Redesigning a minibinder for a Corynebacterium helix-turn-helix regulator

The target is a helix-turn-helix transcriptional regulator from Corynebacterium.

Target sequence: MSDTFNALLRAQTEKDPAFAEVYERELKRIQTYDRIVNTIEEHRENLGLTKKRMAQDSGIPYSSVRRLLTSSGREVNPTVGTLADLAASVNLRLTLEPDAERLETHS

Starting binder: QSDDEEKFLSLMATQERVIKRVIKYRKAKSGGDDDEVDRIRDEFLEAMREGMREFRERVAKQR

Computed backbone of the complex, before any changes:
């Protein structure tokens, strides 16, 4: 991570709270999506499953599976149902976890 | 080494995706033409290019 980038981010965040709010929201959204997709892909590789076989097992079109699992930097917005079916095909289920930063307010 | 390199590249790609989304959002709110937003975009993109360049030079020297 660049020192110059971090300095710019801090300066812009301090100057413009609206920028800071949108930046944080978009970052969390992207990180959440990437974490889910990367975990599914990792399990697919560990099982030795091809993307074609995953598509067959999940009922999701092969082109969609390929796009979802290899698309970084592209805007992809699958349904929760699609993500659940992909996850199930590699023996995963989607769950929610408490946010560690929020746990201090609910003790 | 190669895991560290992949992690760095992934992080930079994520930052680029975030900045592009923020800029798109800001332009939509301003009607699509905002010199301040364009200037901010350019500064962040340049900072990311510089960071990538520095990382690649460091990796090349450590090989």
């Amino acid at each position: 991570m660049s020192d110059t980038f971090n300095a710019l981010l801090r300066a812009q965040t301090e100057k413009d709270p609206a920028f800071a709010e949108v930046y944080e929201r978009e970052l969390k959204r992207i990180q959440t999506y990437d974490r889910i997709v990367n975990t599914i892909e990792e399990h697919r590789e560990n099982l030795g499953l091809t993307k074609k076989r995953m598509a067959q097992d999940s009922g999701i079109p092969y082109s969609s599976v390929r796009r979802l699992l290899t698309s970084s930097g592209r805007e992809v917005n699958p349904t929760v149902g699609t993500l659940a079916d992909l996850a199930a095909s590699v023996n995963l289920r989607l769950t929610l976890e408490p946010d560690a930063e929020r746990l201090e307010t609910h003790s | 080494q190669s895991d560290d390199e992949e992690k760095f590249l992934s992080l930079m790609a994520t930052q680029e995706r975030v900045i592009k989304r923020v800029i798109k959002y800001r332009k939509a709110k301003s009607g699509g033409d905002d010199d301040e937003v364009d200037r901010i975009r350019d500064e962040f993109l340049e900072a990311m290019r510089e960071g990538m360049r520095e990382f690649r030079e460091r990796v090349a020297k450590q090989r």

Every structure and outcome here is a computed prediction, and none has been confirmed by experiment.

Round 1. Arginine goes in place of the binder's Lys7, a first-helix residue with no lasting target contact. The binding outlook is likely neutral. Arginine finds no steady partner either and keeps the same charge, which may be why little changes. The starting design stays.

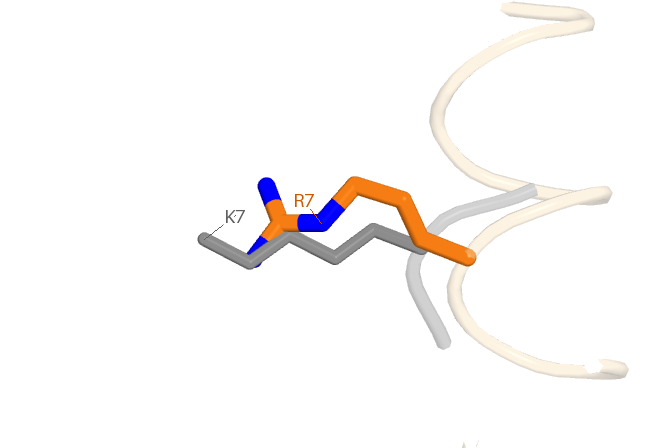
Arginine in place of Lys7, with the old side chain gray and the new one orange; target residues, blue in these close-ups, are too distant to be drawn here. In every panel, a dashed line is a polar contact in that particular model; only those that persist from model to model count as bonds in the text.

Round 2. The binder takes asparagine in place of Arg17, tyrosine in place of Val22, isoleucine in place of Tyr25 and leucine in place of Ala47. On the target, Arg17 pairs with Asp34 and touches Ile30 and Gly73; Val22 nestles among Phe19, Val22, Tyr23 and Glu26; Tyr25 meets Val22; and Ala47 meets Thr4 and Phe5. With these swaps, binding would probably be severely compromised. No reliable complex emerges, and the set is dropped. A lost salt bridge and crowding at two small residues are plausible causes.

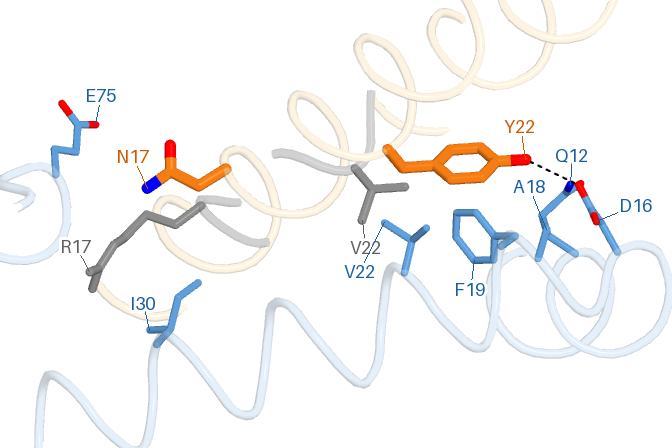
Tyrosine in place of Val22 and asparagine in place of Arg17, with target residues including Phe19, Val22 and Ile30.

Round 3. The binder gets arginine in place of Asp3, lysine in place of Glu6, serine in place of Arg21 and leucine in place of Arg26. The first two have no steady contacts. Arg21 bridges to the target's Glu26 and Glu75 and touches Ile30, but sits near its Arg29; Arg26 pairs with target Asp16. Predicted binding after these swaps is improved. Ser21 hydrogen-bonds to target Glu26, Leu26 rests on target Phe19, and the new basic residues make no steady contact. Less charge repulsion and more hydrophobic contact may outweigh the lost salt bridges. All four swaps are kept.

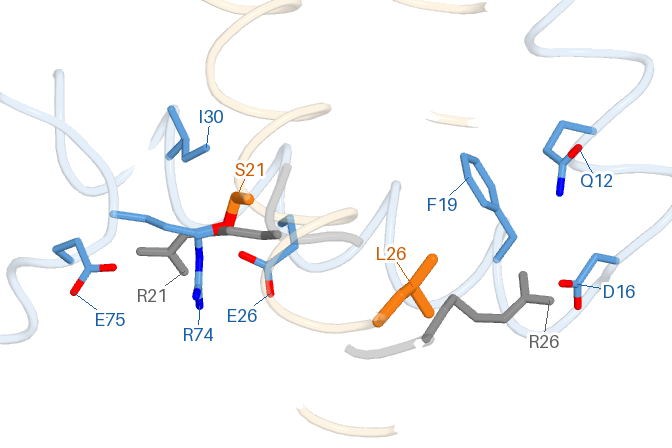
Serine in place of Arg21 and leucine in place of Arg26, with target residues including Asp16, Phe19, Glu26 and Glu75.

Round 4. Threonine goes in place of the binder's Tyr25, which leans on target Val22. The binder bearing it is predicted to outperform the best design so far. Threonine touches the same valine, so the ring seems unnecessary, but the contacts do not explain the gain. Thr25 is carried forward.

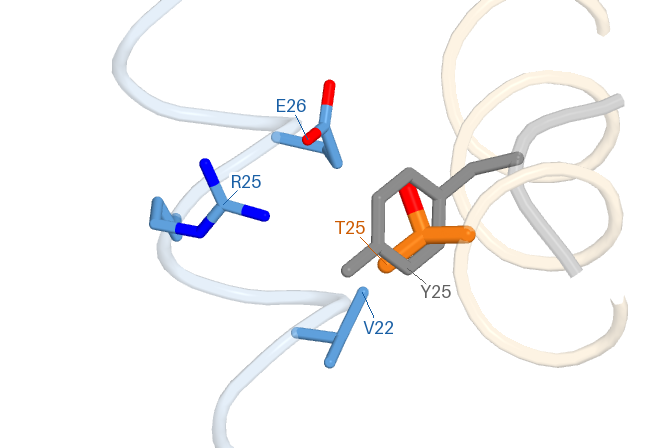
Threonine in place of Tyr25, beside target Val22, Arg25 and Glu26.

Round 5. The binder takes methionine in place of Leu11, isoleucine in place of Val18, valine in place of Glu43 and serine in place of Phe44. Leu11 grazes target Met1, and Glu43 grazes target Leu8. Val18 sits against the target's Tyr23, Glu26, Leu27 and Ile30, while Phe44, on the second helix, covers its Phe5, Leu8, Leu9, Gln12 and Phe19. The calculations indicate that the set strongly disfavors complex formation, and it is discarded. Ile18 keeps most of its neighbors and Val43 meets target Leu8, but Ser44 only skims target Phe5 and Leu8. Uncovering that hydrophobic patch is the likeliest cost.

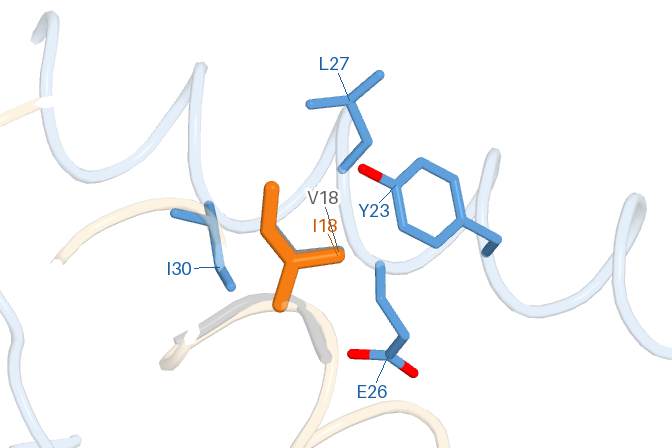
Isoleucine in place of Val18, among target Tyr23, Glu26, Leu27 and Ile30.

Round 6. The binder swaps are glycine in place of Leu11, serine in place of Val22, threonine in place of Ile40 and arginine in place of Phe44. Leu11 brushes target Met1, Ile40 touches target Gln12, and Val22 and Phe44 flank target Phe19. The binding outlook is likely very negative. Gly11 and Thr40 have no steady contact, Ser22 loses target Tyr23 and Glu26, and Arg44 reaches only target Gln12 and Phe19. Removing so much nonpolar packing probably explains the drop. Nothing is kept.

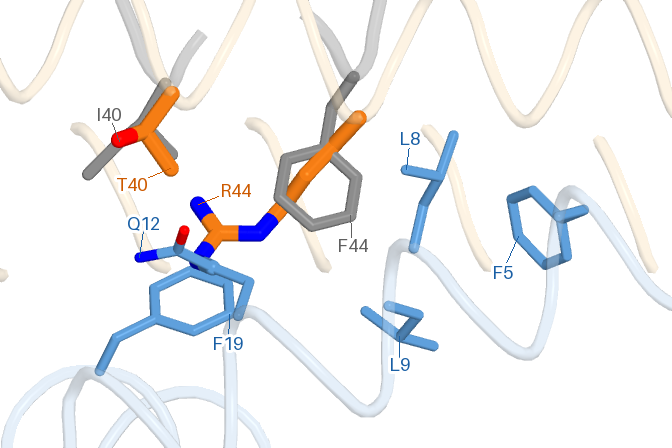
Arginine in place of Phe44 and threonine in place of Ile40, with target Phe5, Leu8, Leu9, Gln12 and Phe19.

Round 7. The binder gets arginine in place of Gln15, methionine in place of Val22, lysine in place of Arg39 and glutamine in place of Phe44. Gln15 touches the target's Met1 and Phe5 and hydrogen-bonds to its Tyr23, Arg39 lies near its Lys15, and Val22 and Phe44 cover its aromatic residues. If these swaps were made, binding would probably be badly compromised. The model cannot place the binder with confidence, perhaps because charged or polar groups now face hydrophobic surface. The set is dropped.

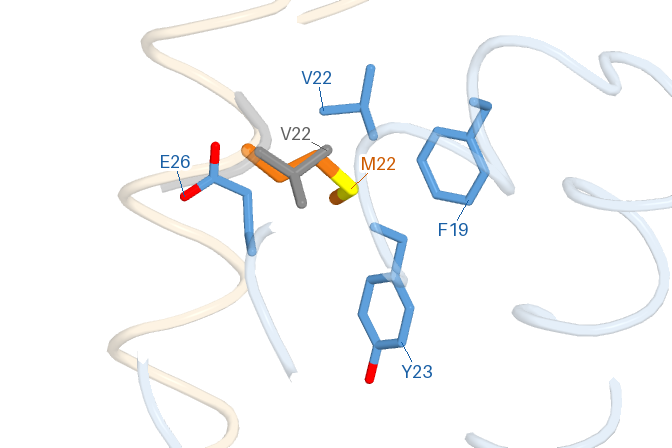
Methionine in place of Val22, among target Phe19, Val22, Tyr23 and Glu26.

Round 8. The binder takes phenylalanine in place of Leu11, isoleucine in place of both Met12 and Lys20, and glutamate in place of Phe44. Leu11 and Met12 border target Met1, Lys20 has no steady partner, and Phe44 covers the patch around target Phe5. Binding after these swaps is, tentatively, much reduced, and they are set aside. No dependable arrangement is found. A carboxylate facing leucines and phenylalanines is the leading suspect.

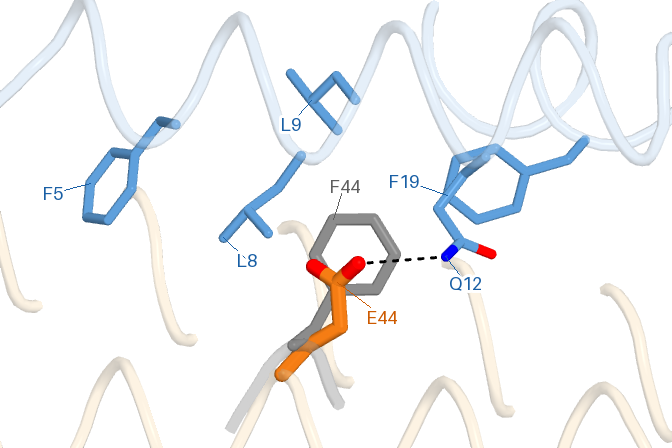
Glutamate in place of Phe44, facing target Phe5, Leu8, Leu9, Gln12 and Phe19.

Round 9. The binder gets glutamine in place of both Ser10 and Glu43, leucine in place of Gln15 and isoleucine in place of Thr25. Ser10 has no steady contact; on the target, Glu43 grazes Leu8, Gln15 meets Met1, Phe5 and Tyr23, and Thr25 touches Val22. This binder is predicted to outperform the best design so far, and replaces it. Gln10 reaches target Asn38, Gln43 settles on target Leu8, and Ile25 adds target Glu26. Leu15 gives up the hydrogen bond but offers target Met1 and Phe5 a nonpolar partner. The binder's Lys6 now pairs with target Glu45, and its Thr14 hydrogen-bonds to target Asp34. The gain may come from this broader interface, with no one swap clearly responsible.

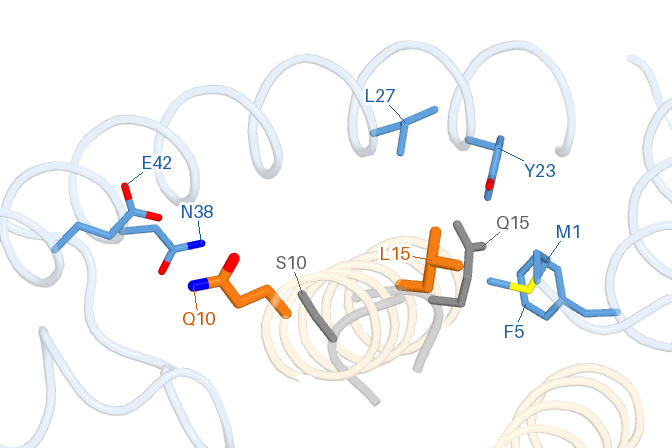
Leucine in place of Gln15 and glutamine in place of Ser10, with target residues including Met1, Phe5, Tyr23 and Asn38.

Round 10. Tyrosine goes in place of the binder's Leu26, which rests on target Phe19. The calculations indicate that this disfavors complex formation. Tyrosine keeps that contact and hydrogen-bonds to target Asp16 and the Phe19 backbone, yet the distant links from binder Lys6 and Gln10 disappear. The larger ring may nudge the helix, costing more than the new bonds return. Leu26 stays.

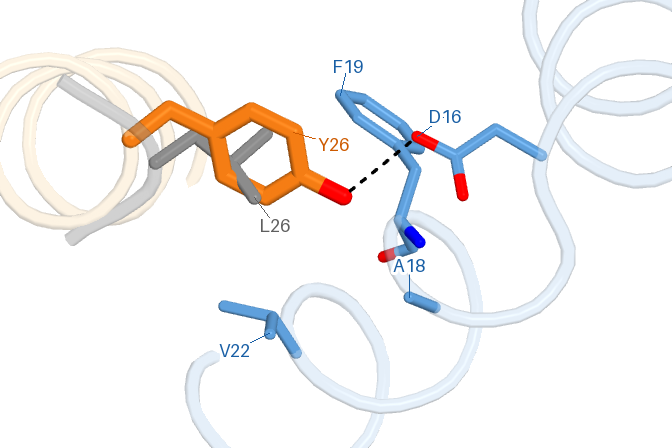
Tyrosine in place of Leu26, near target Asp16, Ala18, Phe19 and Val22.

Round 11. The binder takes methionine in place of Arg17, valine in place of Leu26, and phenylalanine in place of both Lys29 and Gln43. Arg17 pairs with target Asp34, touches Ile30 and hydrogen-bonds to the backbone of target Arg74. The other three meet the target's Phe19, Val22 (faintly) and Leu8, respectively. The binding outlook is likely very negative, and the set is dropped. The complex is too uncertain to read, though methionine's inability to form the salt bridge may contribute.

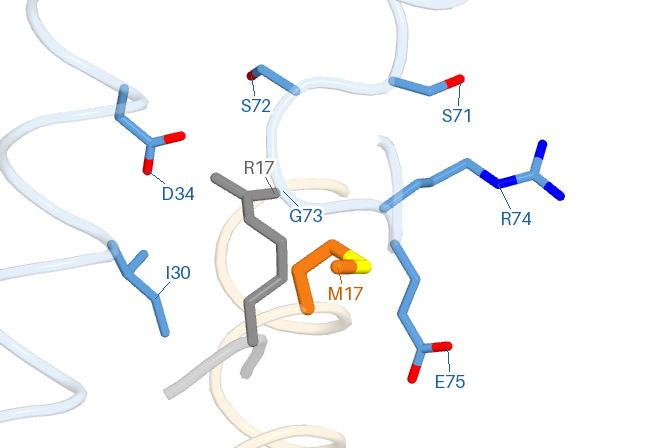
Methionine in place of Arg17, with target Ile30, Asp34 and the stretch from Ser71 to Glu75.

Round 12. Arginine goes in place of the binder's Lys29, which just reaches target Val22. With this swap, binding would probably be about the same. Arginine pairs with target Glu21 but also approaches target Arg25, so attraction and repulsion may cancel. Lys29 stays.

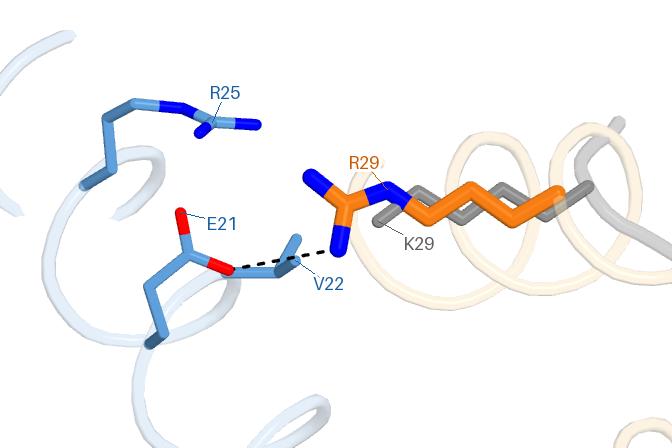
Arginine in place of Lys29, near target Glu21, Val22 and Arg25.

Round 13. Alanine goes in place of the binder's Lys24, which has no regular target partner. Binding after the swap is, tentatively, unchanged. Alanine has no partner either, suggesting that this position lies outside the interface. Lys24 is retained.

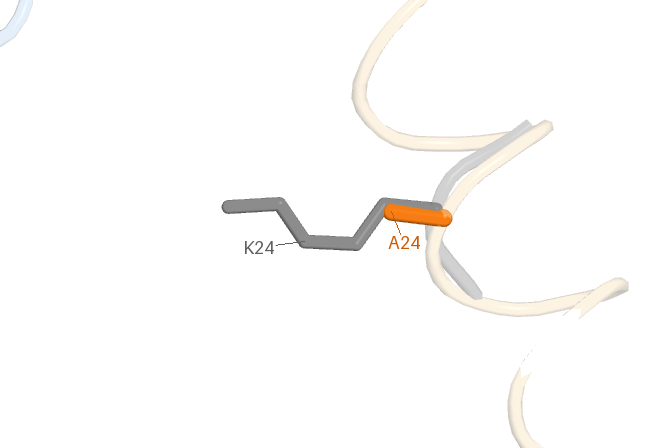
Alanine in place of Lys24, with no target residue near enough to draw.

Round 14. Lysine goes in place of the binder's Leu11, which lies against target Met1. The binder bearing it is predicted to perform like the best design so far. Lysine keeps the contact, probably through its aliphatic stem, so leucine appears inessential, though it stays.

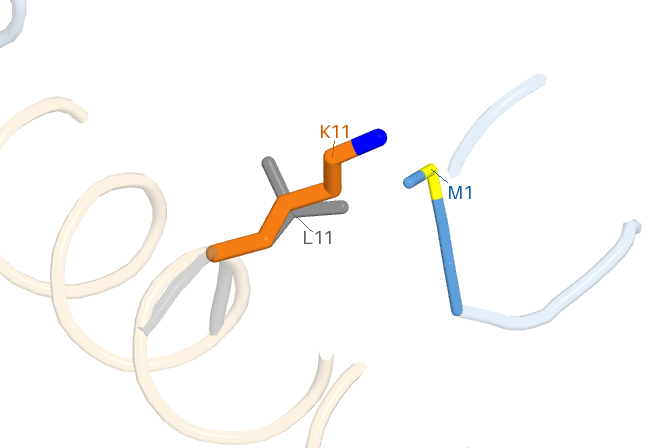
Lysine in place of Leu11, beside target Met1.

Round 15. The binder gets threonine in place of Lys7, leucine in place of Ile25, arginine in place of Glu36 and glutamate in place of Phe44. On the target, Lys7 now pairs with Glu42, Ile25 touches Val22 and Glu26, Glu36 grazes Lys15, and Phe44 covers the Phe5 patch. The calculations indicate that the set strongly disfavors complex formation, and it is discarded. The binder shifts: Glu44 hydrogen-bonds to target Ser2, Thr7 has no partner, and binder Leu15 and Val18 lose target Phe5 and Tyr23, respectively. New polar contacts apparently cannot replace the original packing.

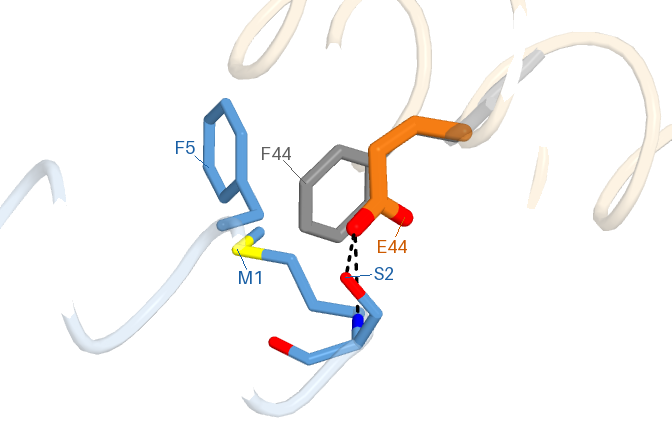
Glutamate in place of Phe44, with the old binder laid onto the new pose, near target Met1, Ser2 and Phe5.

Round 16. The binder takes leucine in place of Arg17, alanine in place of Ser21, phenylalanine in place of Leu26 and tyrosine in place of Lys29. On the target, Arg17 pairs with Asp34, Ser21 hydrogen-bonds to Glu26, Leu26 meets Phe19 and Lys29 brushes Val22. The binding outlook is likely very negative. No trustworthy pose appears, possibly because both polar links are gone and position 26 again carries a ring. Nothing is kept.

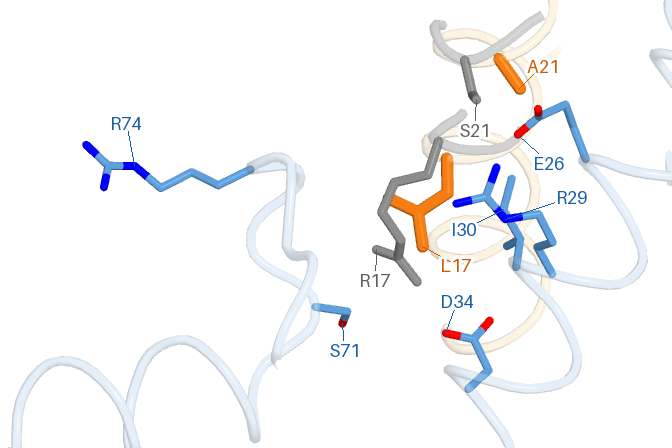
Leucine in place of Arg17 and alanine in place of Ser21, with target residues including Glu26, Ile30, Asp34 and Arg74.

Round 17. The binder swaps are asparagine in place of Lys6, phenylalanine in place of Leu11, isoleucine in place of Lys29 and tyrosine in place of Met48. Lys6 pairs with target Glu45; the others touch the target's Met1, Val22 (lightly) and Phe5, respectively. If these were made, binding would probably be severely compromised, so they are dropped. Phe11 still meets target Met1, but Asn6 and Ile29 lose their partners and Tyr48 scarcely reaches target Phe5. The lost salt bridge may matter, though the contacts only partly explain so large a fall.

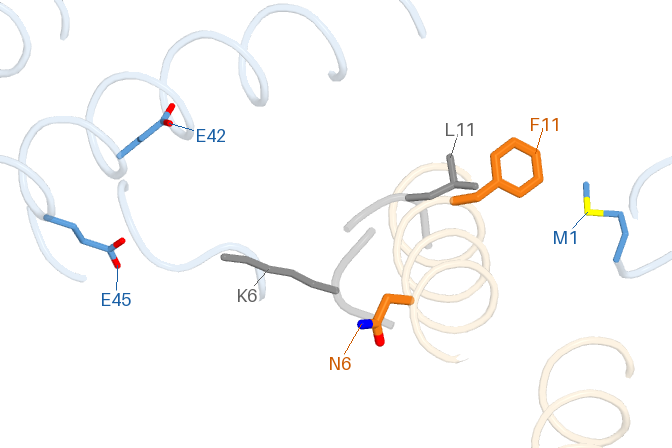
Phenylalanine in place of Leu11 and asparagine in place of Lys6, with target Met1, Glu42 and Glu45.

Round 18. The binder gets isoleucine in place of Leu15, lysine in place of Arg17, leucine in place of Phe44 and arginine in place of Met48. Leu15, Phe44 and Met48 surround target Phe5, and Arg17 pairs with target Asp34. Binding after these swaps is, tentatively, unchanged. Ile15 keeps its contacts, Lys17 preserves the salt bridge, and Leu44 still covers target Phe5, Leu8 and Leu9, while Arg48 only grazes Phe5. Conserving the chemistry at 15, 17 and 44 probably explains the tolerance. The best design so far stands.

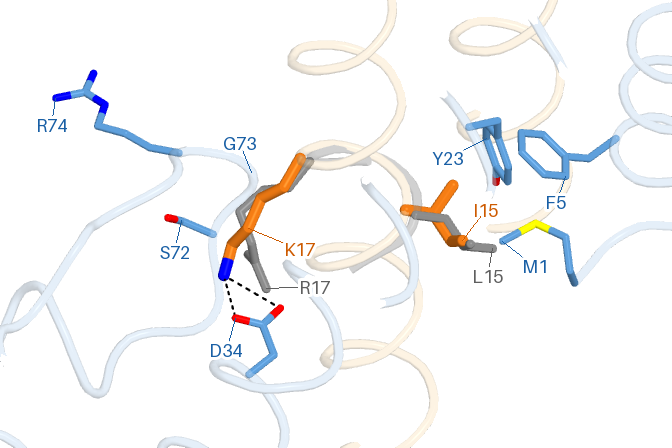
Lysine in place of Arg17 and isoleucine in place of Leu15, with target residues including Met1, Phe5, Asp34 and Arg74.

Round 19. The binder takes phenylalanine in place of Arg17, glutamate in place of Val18, glycine in place of Ser21 and leucine in place of Glu36. On the target, Arg17 bridges to Asp34, Val18 fits among Tyr23, Glu26, Leu27 and Ile30, Ser21 bonds to Glu26, and Glu36 skims Lys15. This binder is predicted to fall far short of the best design so far and is discarded. Its placement is unresolved. Losing the salt bridge while putting an acid into a largely hydrophobic site is a plausible cause.

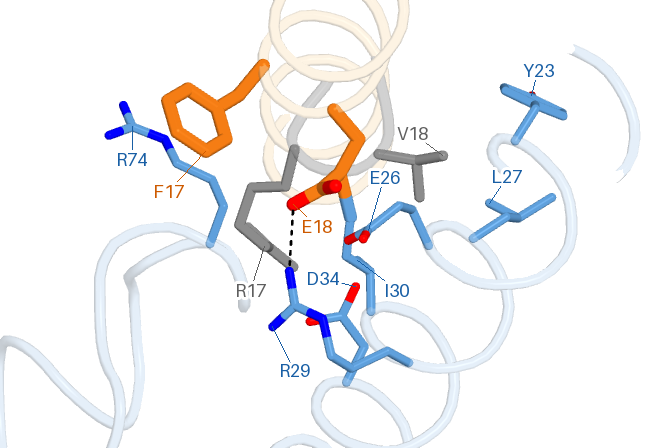
Glutamate in place of Val18 and phenylalanine in place of Arg17, with target residues including Tyr23, Leu27, Ile30 and Asp34.

The overall best is the round 9 design, which carries the swaps from rounds 3, 4 and 9, with isoleucine superseding Thr25. It is predicted to bind far better than the starting binder, through a confidently modelled interface.

Final binder: QSRDEKKFLQLMATLERVIKSVIKILKAKSGGDDDEVDRIRDQFLEAMREGMREFRERVAKQR

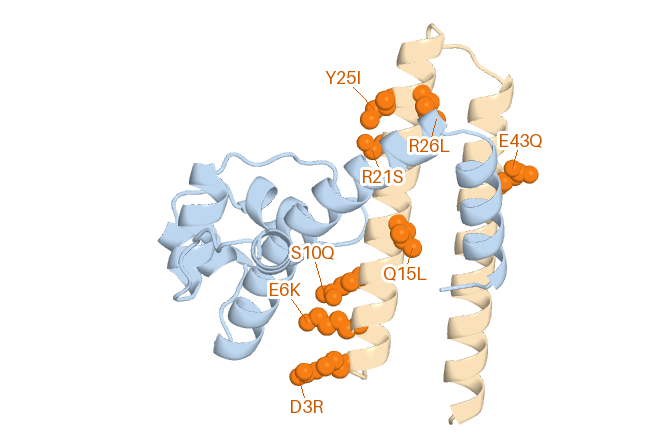
The final complex, with the target pale blue, the binder pale orange and side chains that differ from the start as orange spheres.

The predictions favor a binder that covers the target's hydrophobic surface, from Phe5, Leu8 and Leu9 through Phe19, Tyr23, Leu27 and Ile30. That means a large nonpolar residue at binder position 44 (phenylalanine or leucine), aliphatic residues at 15 and 19, and compact valines at 18 and 22. Position 17 appears to need arginine or lysine for target Asp34. These preferences are inferred from contacts and grouped swaps, since none of these positions is changed alone.

Around that core, the favored design has lysines at 6 and 7 for target Glu45 and Glu42, Thr14 for target Asp34, and Ser21 for target Glu26. Single swaps favor threonine over tyrosine at binder position 25, where isoleucine also serves, and leucine over tyrosine at 26. Positions 11, 24 and 29 allow some change. The predictions argue against polar or charged residues at 44, an uncharged residue at 17, and trading established packing for extra hydrogen bonds.